Design review: a nanobody against a cupin domain-containing protein from Saprospiraceae bacterium

Target, cupin domain-containing protein: MNVIIHEINEKLKTSDHPVARIFYKSGDSKILLIGFLKGMTLAQHKTHVPAMLVVLSGEVKYIQENKILVLHKYDSQDIPLEVKHEVFAEADSLCMLIKC

Starting nanobody, the first best design so far, with both chains numbered sequentially from their first residue: QVQLQESGGGLVQAGGSLRLSCAASERISSNALVGWFRQGPGKEREFAAAILWGGGSTYYADSVKGRFTISRDNDKNTVYLQMNSLKPDDTAVYYCAAVLRIRYVFPREAKEYDYWGQGTQVTVSS

The predicted pose of the binder on its target:
Amino acid sequence: MNVIIHEINEKLKTSDHPVARIFYKSGDSKILLIGFLKGMTLAQHKTHVPAMLVVLSGEVKYIQENKILVLHKYDSQDIPLEVKHEVFAEADSLCMLIKC
Amino acid sequence: QVQLQESGGGLVQAGGSLRLSCAASERISSNALVGWFRQGPGKEREFAAAILWGGGSTYYADSVKGRFTISRDNDKNTVYLQMNSLKPDDTAVYYCAAVLRIRYVFPREAKEYDYWGQGTQVTVSS
């Protein structure tokens, strides 16, 4: 198991919120891993750079002002600039957030 | 087939309050979206409010924001619409509606909703 994923899983045992860690960073680009236990919500926020959410395991709802999507393993969703969104975990989940 | 039964409508003076209820005949899962639409005299049916069962995210029409509150009771399989500071323009038949299993939905669009109640009348007198 990747060291960062192991760290996320350990922190999730005591966390009330999703756990995010930098998986890779180069220049202004970065990739985050975000772990969720079932029922956790990554609270409403905006992104200021182009981003894409990818589900590596589990199931999440991607929630915007005007639409809701259910994303399963290996589904991806582009995140529009400056649009408020939140992510709700239907099951224990691991996601990747790609920011370029 | 799920049945939605609205209750709590009636006559109220302007500035007053009402609470609408919508009971579902089948269990509502976390993947469900339940909401309220309304149709005033001579008007098109319009979105009022909706709640996502899992996580509890809420949506409101601008015309009711701050005055109406949608909530749910998981154990009673019921959605509530608390309506405060009622105005004559709020007079309408209020319909409960549901999408029981979401994949991709626009929560404010009536055409997205598969199941509809029969409606309950709300009349706000001046």
């Amino acid at each position: 198991m990747n060291v960062i994923i192991h760290e996320i899983n350990e922190k999730l045992k005591t966390s009330d919120h999703p756990v995010a860690r930098i998986f890779y960073k180069s220049g202004d680009s970065k990739i985050l891993l975000i772990g969720f236990l079932k029922g956790m919500t990554l609270a409403q926020h905006k992104t200021h750079v182009p981003a894409m959410l990818v589900v590596l395991s589990g199931e999440v709802k991607y929630i915007q002002e005007n639409k809701i999507l259910v994303l399963h393993k290996y589904d991806s969703q582009d995140i529009p600039l400056e649009v408020k969104h939140e992510v709700f975990a239907e099951a224990d989940s691991l996601c990747m957030l790609i920011k370029c | 087939q799920v049945q939605l039964q609205e209750s709590g409508g009636g006559l109220v003076q302007a500035g007053g309050s009402l609470r609408l209820s919508c009971a579902a005949s089948e269990r509502i899962s976390s993947n469900a979206l339940v909401g309220w639409f309304r149709q005033g005299p001579g008007k098109e049916r319009e979105f009022a409010a909706a709640i996502l069962w899992g996580g509890g995210s809420t949506y409101y029409a601008d015309s009711v924001k701050g005055r109406f509150t949608i909530s749910r009771d998981n154990d009673k399989n019921t959605v509530y619409l608390q309506m405060n500071s009622l105005k004559p323009d709020d007079t309408a038949v209020y319909y409960c509606a549901a999408v029981l299993r979401i994949r991709y939905v626009f929560p404010r669009e009536a055409k997205e909703y598969d199941y509809w109640g029969q409606g309950t009348q709300v009349t706000v007198s001046s």

No binding was measured for anything described here; the structures and the effects of every mutation are computed predictions.

1. The first design combined S to Y at position 57 with Y to L at position 59, both in CDR2. In the starting nanobody, S57 hydrogen-bonded to the target's E86. Y59 packed against the target's E65 and I68, and its side chain hydrogen-bonded to the backbone of Q64. Logged against the best design so far, the pair was predicted to be far worse, so the start was kept. The model did not settle on a reliable placement, so no new contacts can be read. One likely factor is that leucine lacks the aromatic ring that Y59 set against E65 and I68.

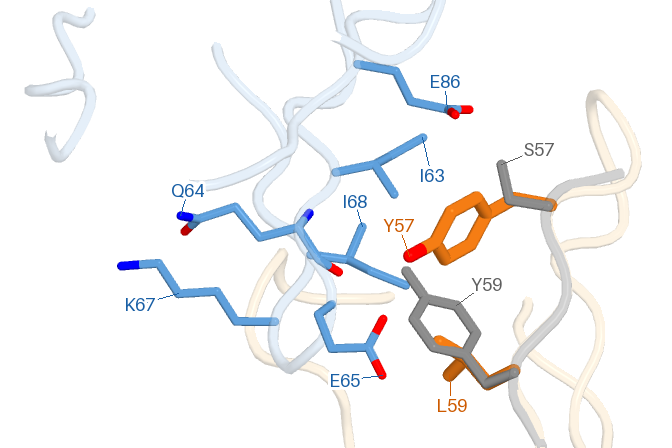
Close-up of S57Y and Y59L laid onto the earlier design's pose, with old side chains gray, new ones orange and the target's I63, Q64, E65, K67, I68 and E86 blue. These views use one predicted model apiece and draw its polar contacts as dashes; a bond that most other predictions lack is treated as absent in the text.

2. The next design carried S to D at position 30 in CDR1 and G to Y at position 54 in CDR2. S30 bonded to the target's K61 through its backbone and also hydrogen-bonded to E90, while G54 only grazed K61 and F88. Taken as a pair, S30D and G54Y were predicted to disfavor binding strongly, and neither was carried forward. Again the computed complex was too uncertain to show what the new residues touched. An aspartate at position 30 would bring a negative charge towards the target's E90, also negative, which may have contributed.

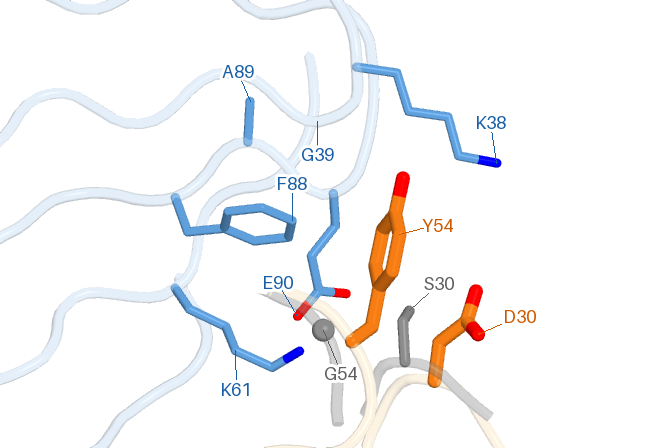
Close-up of S30D and G54Y with the target's K38, G39, K61, F88, A89 and E90.

3. Two CDR3 mutations followed: R to K at position 101 and Y to E at position 104. R101 had no steady contact with the target, whereas Y104 packed against the target's L69. The double mutation was predicted to render the binder far less potent at binding the target, and the best design so far stayed as it was. No dependable pose came out of the model. The contacts do not explain the result: R101 had none to lose, and nothing can be read for E104.

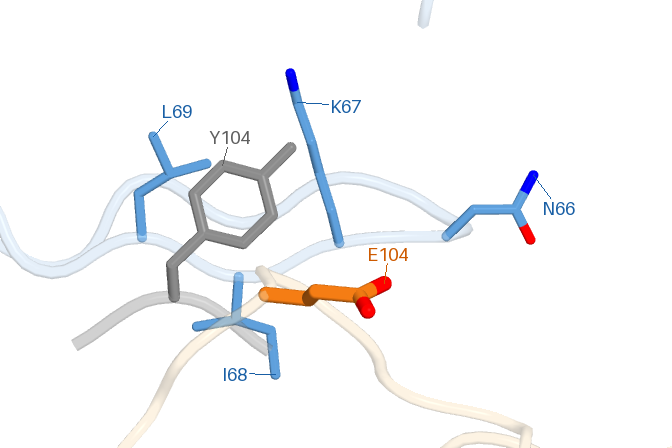
Close-up of Y104E laid onto the earlier design's pose, with the target's N66, K67, I68 and L69.

4. This design paired G to S at position 54 with I to T at position 102. G54 sat at the edge of the target's K61 and F88 with only light contact, and I102, in CDR3, packed against V70. The G54S and I102T change was predicted to hurt binding badly, and both mutations were dropped. The modelled placement was not trustworthy enough to list new contacts. Threonine is smaller and more polar than isoleucine, so a poorer match to the target's hydrophobic V70 is a plausible part of the loss.

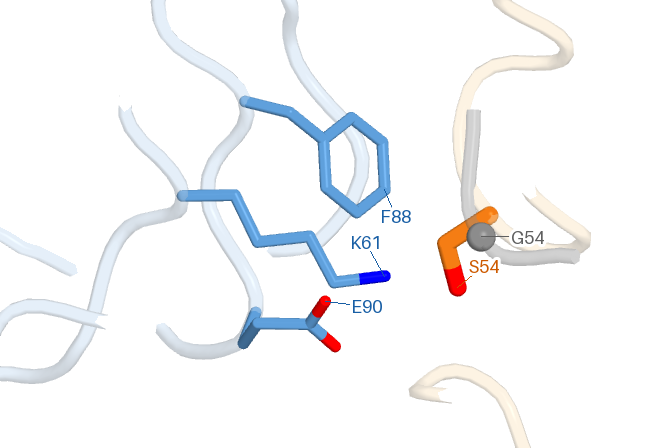
Close-up of G54S with the target's K61, F88 and E90.

5. Three mutations came together here: S to N at position 57, F to Y at position 106 and P to K at position 107. S57 hydrogen-bonded to the target's E86, F106 packed against K67, and P107 packed against N66, K67 and I68. Logged against the best design so far, the trio was predicted to be worse, and it was not kept. N57 now bonded to the target's T41 instead of E86, and Y106 reached N66 as well as K67. K107 bonded through its side chain to the backbones of Q64 and E65, and backbone to backbone with N66. Elsewhere, S30 lost its bonds to K61 and E90. Losing polar partners at both E86 and E90 may have outweighed the gains, though the contacts do not single out one mutation.

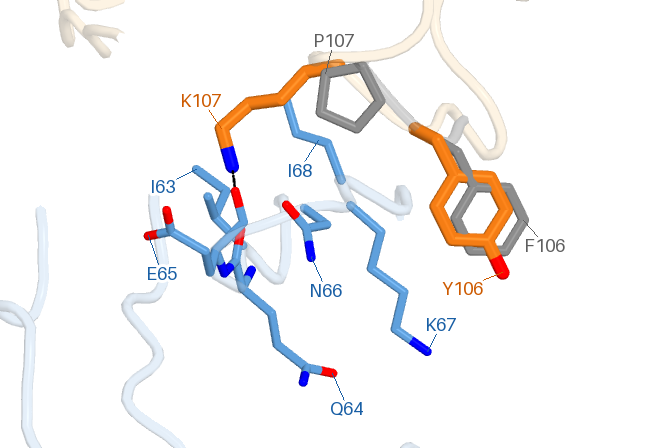
Close-up of F106Y and P107K with the target's I63, Q64, E65, N66, K67 and I68.

6. The next design had Y to L at position 59 and Y to F at position 104. Y59 still packed against the target's E65 and I68 and bonded through its side chain to the backbone of Q64; Y104 still lay against L69. Taken together, Y59L and Y104F were predicted to disfavor binding by a wide margin, so both tyrosines stayed. The model gave no placement firm enough to interpret. Y104F is a small change that keeps the ring, so the loss of the aromatic ring at position 59 is the likelier problem, but the pair was not separated.

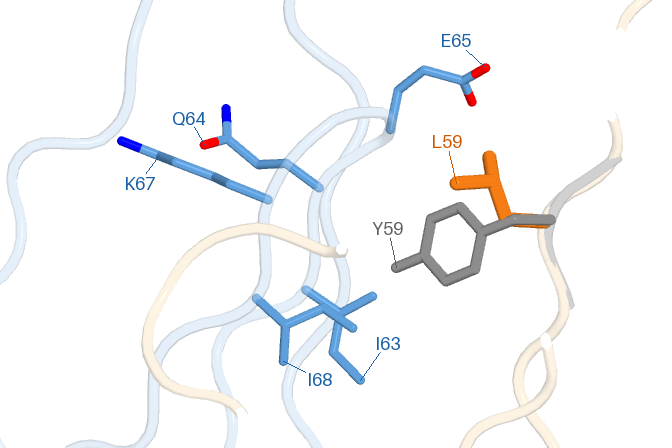
Close-up of Y59L laid onto the earlier design's pose, with the target's I63, Q64, E65, K67 and I68.

7. Here S to Y at position 30 was joined by R to H at position 108. S30 bonded to the target's K61 through its backbone and to E90. R108, in CDR3, formed a salt bridge with the target's E65 and also bonded through its side chain to the E65 backbone. The double mutation was predicted to render the binder much less potent at binding the target, and it was set aside. The resulting pose was too doubtful to yield contacts. Histidine is mostly uncharged at neutral pH, so it would probably be a weaker partner than arginine for the acidic E65.

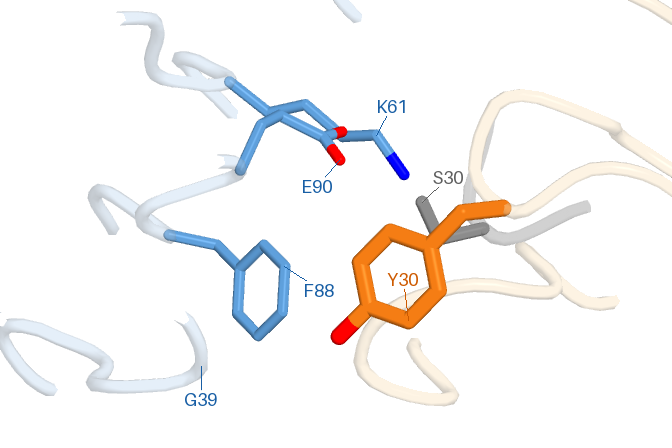
Close-up of S30Y with the target's G39, K61, F88 and E90.

8. This design changed Y to E at position 104 and F to N at position 106. Y104 packed against the target's L69, and F106 against K67. The Y104E and F106N change was predicted to help binding, so it became the best design so far. E104 kept its place against L69, while N106 moved its contact from K67 to N66. The binder's L33 now packed against I68, and R108 lost its bond to the E65 backbone. A polar asparagine probably suits the polar N66, but the two mutations were not tested apart. Y104E had also appeared in the failed pairing with R101K, so its effect seems to depend on what accompanies it.

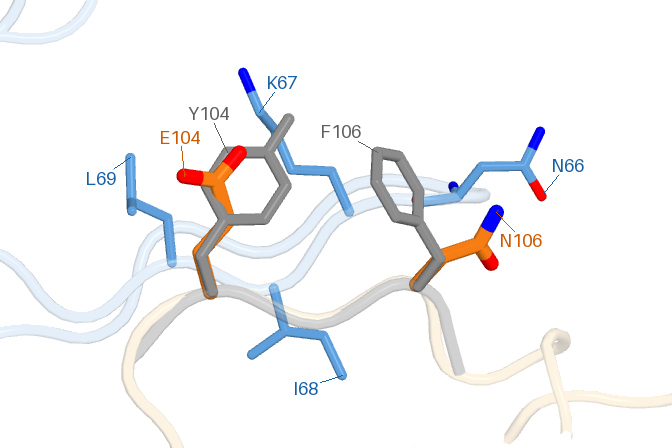
Close-up of Y104E and F106N with the target's N66, K67, I68 and L69.

9. The same two positions changed again, E to M at position 104 and N to S at position 106. E104 packed against the target's L69 and N106 against N66. Logged against the best design so far, the pair was predicted to be worse, and E104 and N106 were retained. M104 held the contact with L69, but S106 hardly reached N66. Serine's shorter side chain offers a simple reason for that lost contact, though the missing charge at position 104 could matter too.

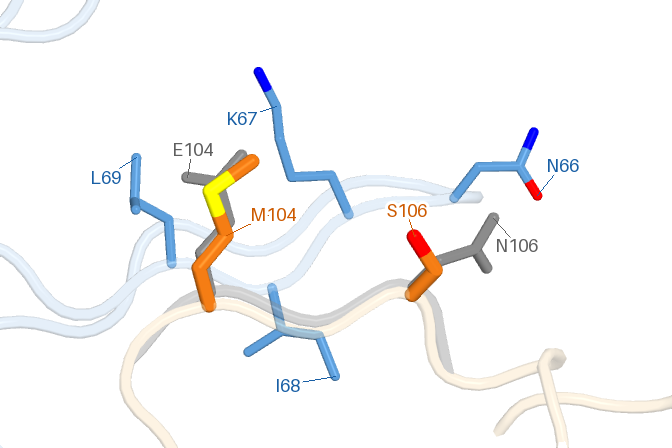
Close-up of E104M and N106S with the target's N66, K67, I68 and L69.

10. Three mutations were made together: I to L at position 28, L to P at position 52 and G to N at position 56. I28 and G56 had no steady contact with the target, while L52 packed against the target's K61, I63 and I68. Taken together, I28L, L52P and G56N were predicted to favor binding, and all three were carried forward. L28 still touched nothing, and P52 kept only faint contact with K61 and I68. The backbones of N56 and S57 both gained hydrogen bonds to the target's E86, and S30 now packed against F88. These gains may have repaid the packing lost at position 52; which mutation brought them about is unknown.

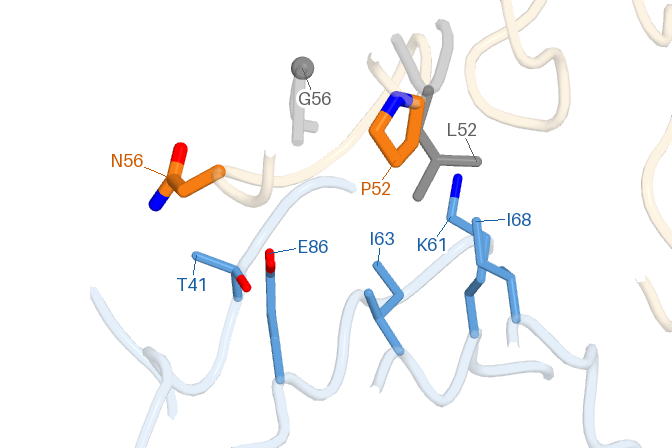
Close-up of L52P and G56N with the target's T41, K61, I63, I68 and E86.

11. Next came Y to S at position 59 and E to I at position 104. Y59 packed against the target's I63, E65 and I68 and bonded through its side chain to the Q64 backbone, and E104 packed against L69. The double mutation was predicted to render the binder far less potent at binding the target, and it was rejected. S59 kept only a trace of contact with E65, while I104 stayed against L69. L33 also lost its packing on I68. Serine is probably too small to fill the space that the tyrosine ring occupied.

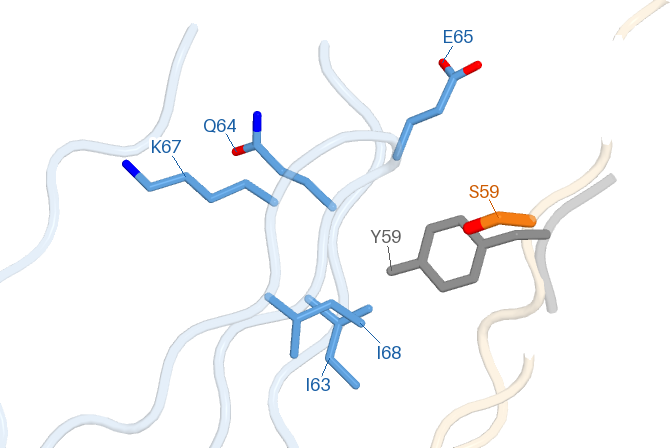
Close-up of Y59S with the target's I63, Q64, E65, K67 and I68.

12. This design put V in place of R at position 103 and I in place of E at position 104. R103 paired backbone to backbone with the target's V70, and E104 packed against L69. The R103V and E104I change was predicted to hurt binding, so both charged residues stayed. V103 kept the backbone pairing, I104 touched K67 as well as L69, and the binder's N31 gained a hydrogen bond to the target's E59. The listed contacts therefore do not explain the loss. Both mutations removed a charge, but that can only be suspected as the cause.

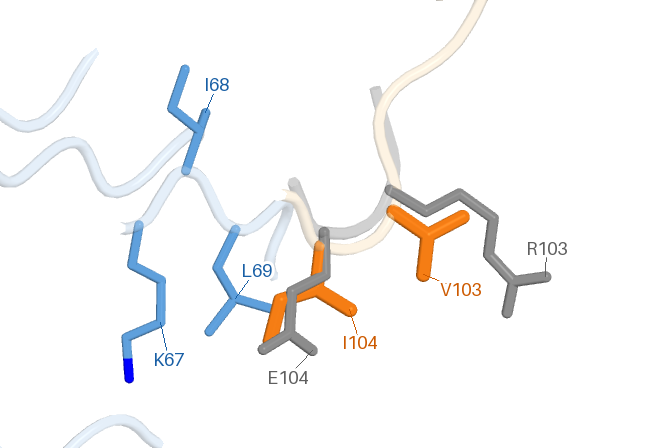
Close-up of R103V and E104I with the target's K67, I68 and L69.

13. Two CDR2 mutations followed, P to Y at position 52 and G to N at position 55. P52 made slight contact with the target's K61 and I68, and G55 made slight contact with E86 and F88. Logged against the best design so far, the pair was predicted to be far worse, and P52 and G55 were kept. The model could not place the binder with any assurance. Both new side chains are larger than the old ones, so crowding is a reasonable guess.

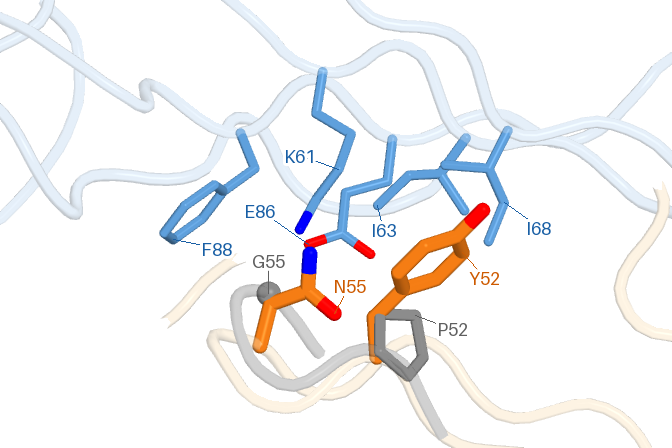
Close-up of P52Y and G55N laid onto the earlier design's pose, with the target's K61, I63, I68, E86 and F88.

14. Here L to H at position 33 was combined with N to Q at position 106. L33, in CDR1, packed against the target's I68, and N106 against N66. Taken together, L33H and N106Q were predicted to disfavor binding strongly, and they were not carried forward. The whole pose shifted. H33 had little left of its contact with I68, while the Q106 side chain bonded to the backbones of Q64, N66 and K67. Y59 lost its bond to the Q64 backbone, and G54 lost its backbone bond to K61. A more polar residue facing the hydrophobic I68 may have weakened the old arrangement, but the two mutations cannot be separated.

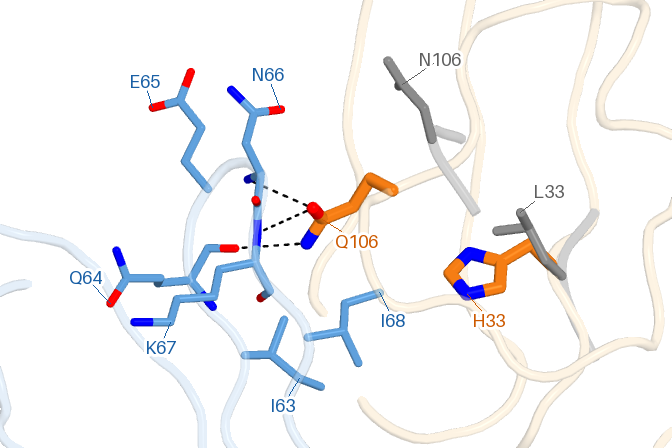
Close-up of L33H and N106Q, with the old binder laid onto the new pose and the target's I63, Q64, E65, N66, K67 and I68.

15. This design changed P to L at position 52 and R to Y at position 103. P52 had only faint contact with the target's K61 and I68, and R103 paired backbone to backbone with V70. The double mutation was predicted to render the binder much less potent at binding the target, and it was dropped. L52 now packed against K61 and I68, and Y103 kept its backbone pairing while adding packing against L69. However, S30 lost F88, L33 lost I68, and the G54 backbone lost K61. The extra hydrophobic contact apparently did not make up for those losses.

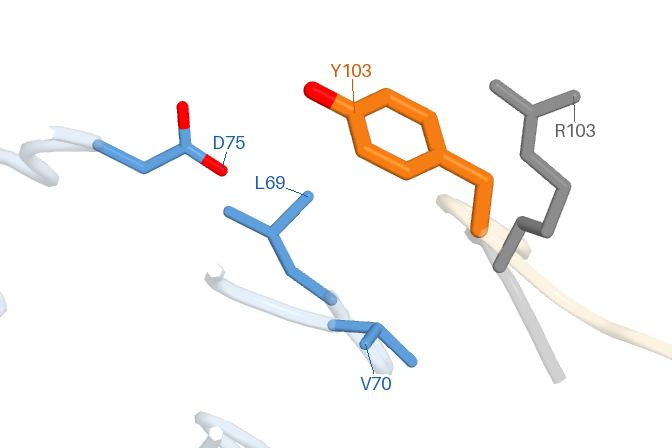
Close-up of R103Y with the target's L69, V70 and D75.

16. P to L at position 52 returned, this time with V to L at position 105. P52 touched the target's K61 and I68 only lightly, while V105 paired backbone to backbone with I68 and also packed against it. The P52L and V105L change was predicted to be neutral for binding, and the best design so far was left as it was. L52 packed against I63 and I68, and L105 kept both of V105's contacts. S30 lost F88, L33 lost I68, and the N56 backbone lost E86. Gains and losses may simply have balanced. The result also makes R103Y the likelier source of harm in the previous design, without proving it.

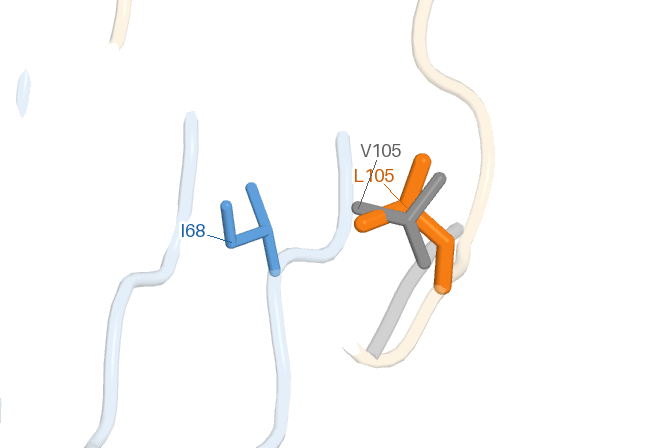
Close-up of V105L with the target's I68.

17. The next design carried S to T at position 29 and Y to F at position 59. S29 had no steady contact with the target. Y59 packed against the target's I63, E65 and I68 and bonded through its side chain to the Q64 backbone. Logged against the best design so far, the pair was predicted to be better, and it became the new best. T29 still touched nothing. F59 kept all the packing and gave up only the bond to Q64, while S57 gained packing against I63. At position 59 the aromatic ring seems to matter more than the hydroxyl group, although S29T was present as well.

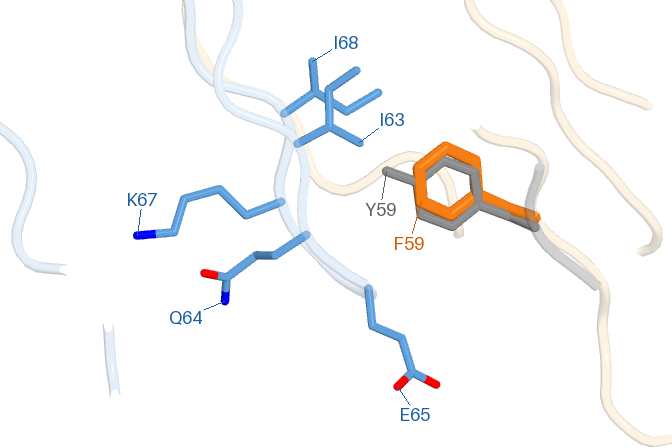
Close-up of Y59F with the target's I63, Q64, E65, K67 and I68.

18. Three mutations were combined here: S to D at position 30, G to S at position 54 and F to L at position 59. S30 bonded to the target's K61 through its backbone, packed against F88 and hydrogen-bonded to E90. G54 bonded to K61 through its backbone, and F59 packed against I63, E65 and I68. Taken together, S30D, G54S and F59L were predicted to disfavor binding, so none was kept. D30 held its backbone bond to K61 but placed its negative charge near that of E90. S54 gained hydrogen bonds to K61 and E90 and packing on F88, while L59 had only weak contact with Q64, E65 and I68. The lost ring at position 59 and the repulsion at position 30 both fit the result, and their shares are unknown.

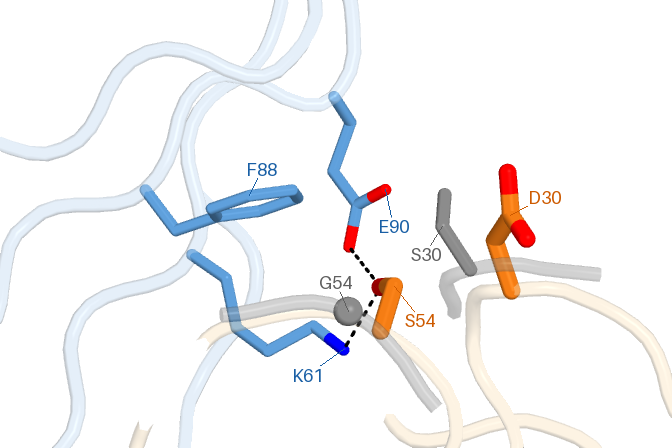
Close-up of S30D and G54S with the target's K61, F88 and E90.

The best design overall was therefore the one carrying I28L, S29T, L52P, G56N, Y59F, Y104E and F106N. It was predicted to bind far better than the start, with a confidently modelled interface.

Final nanobody: QVQLQESGGGLVQAGGSLRLSCAASERLTSNALVGWFRQGPGKEREFAAAIPWGGNSTFYADSVKGRFTISRDNDKNTVYLQMNSLKPDDTAVYYCAAVLRIREVNPREAKEYDYWGQGTQVTVSS

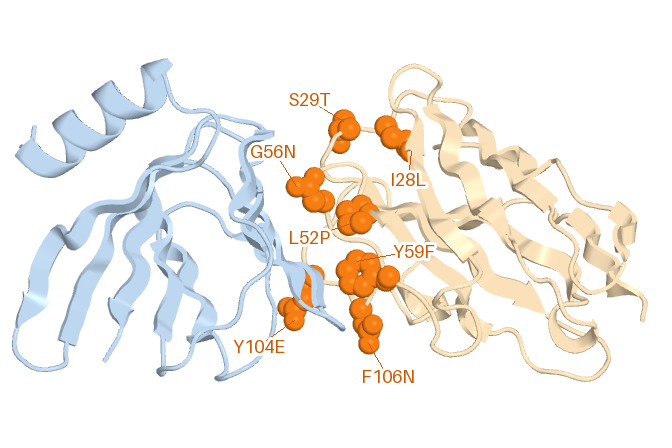
The whole final complex, with the target pale blue, the binder pale orange and the side chains that differ from the start shown as orange spheres.

What this target wants from a binder, as far as the predictions go, is a hydrophobic core with polar and charged contacts around it. Position 59 gave the most consistent signal. An aromatic residue is favored against the target's I63, E65 and I68, with F preferred to Y, while L and S did poorly in every combination. L33 and I102 also favor hydrophobic side chains, towards I68 and V70; H and T there each came with losses, though never alone. Position 105 accepted either V or L while pairing with the backbone of I68.

Around that core, a small, uncharged S is favored at position 30, near K61, F88 and E90; D and Y both appeared only in failed combinations. S57 is favored beside E86 over Y or N, and R108 over H opposite the acidic E65. N at position 106 suits the target's N66 better than S or Q did, again only in combinations. E104 was preferred to M and I, and R103 to V and Y, for reasons the contacts do not show. Position 52 tolerates P or L, but Y is best avoided, as are large side chains at positions 54 and 55. The predictions therefore favor keeping the ring at position 59, keeping negative charge away from E90, and testing the paired mutations singly before trusting any one of them.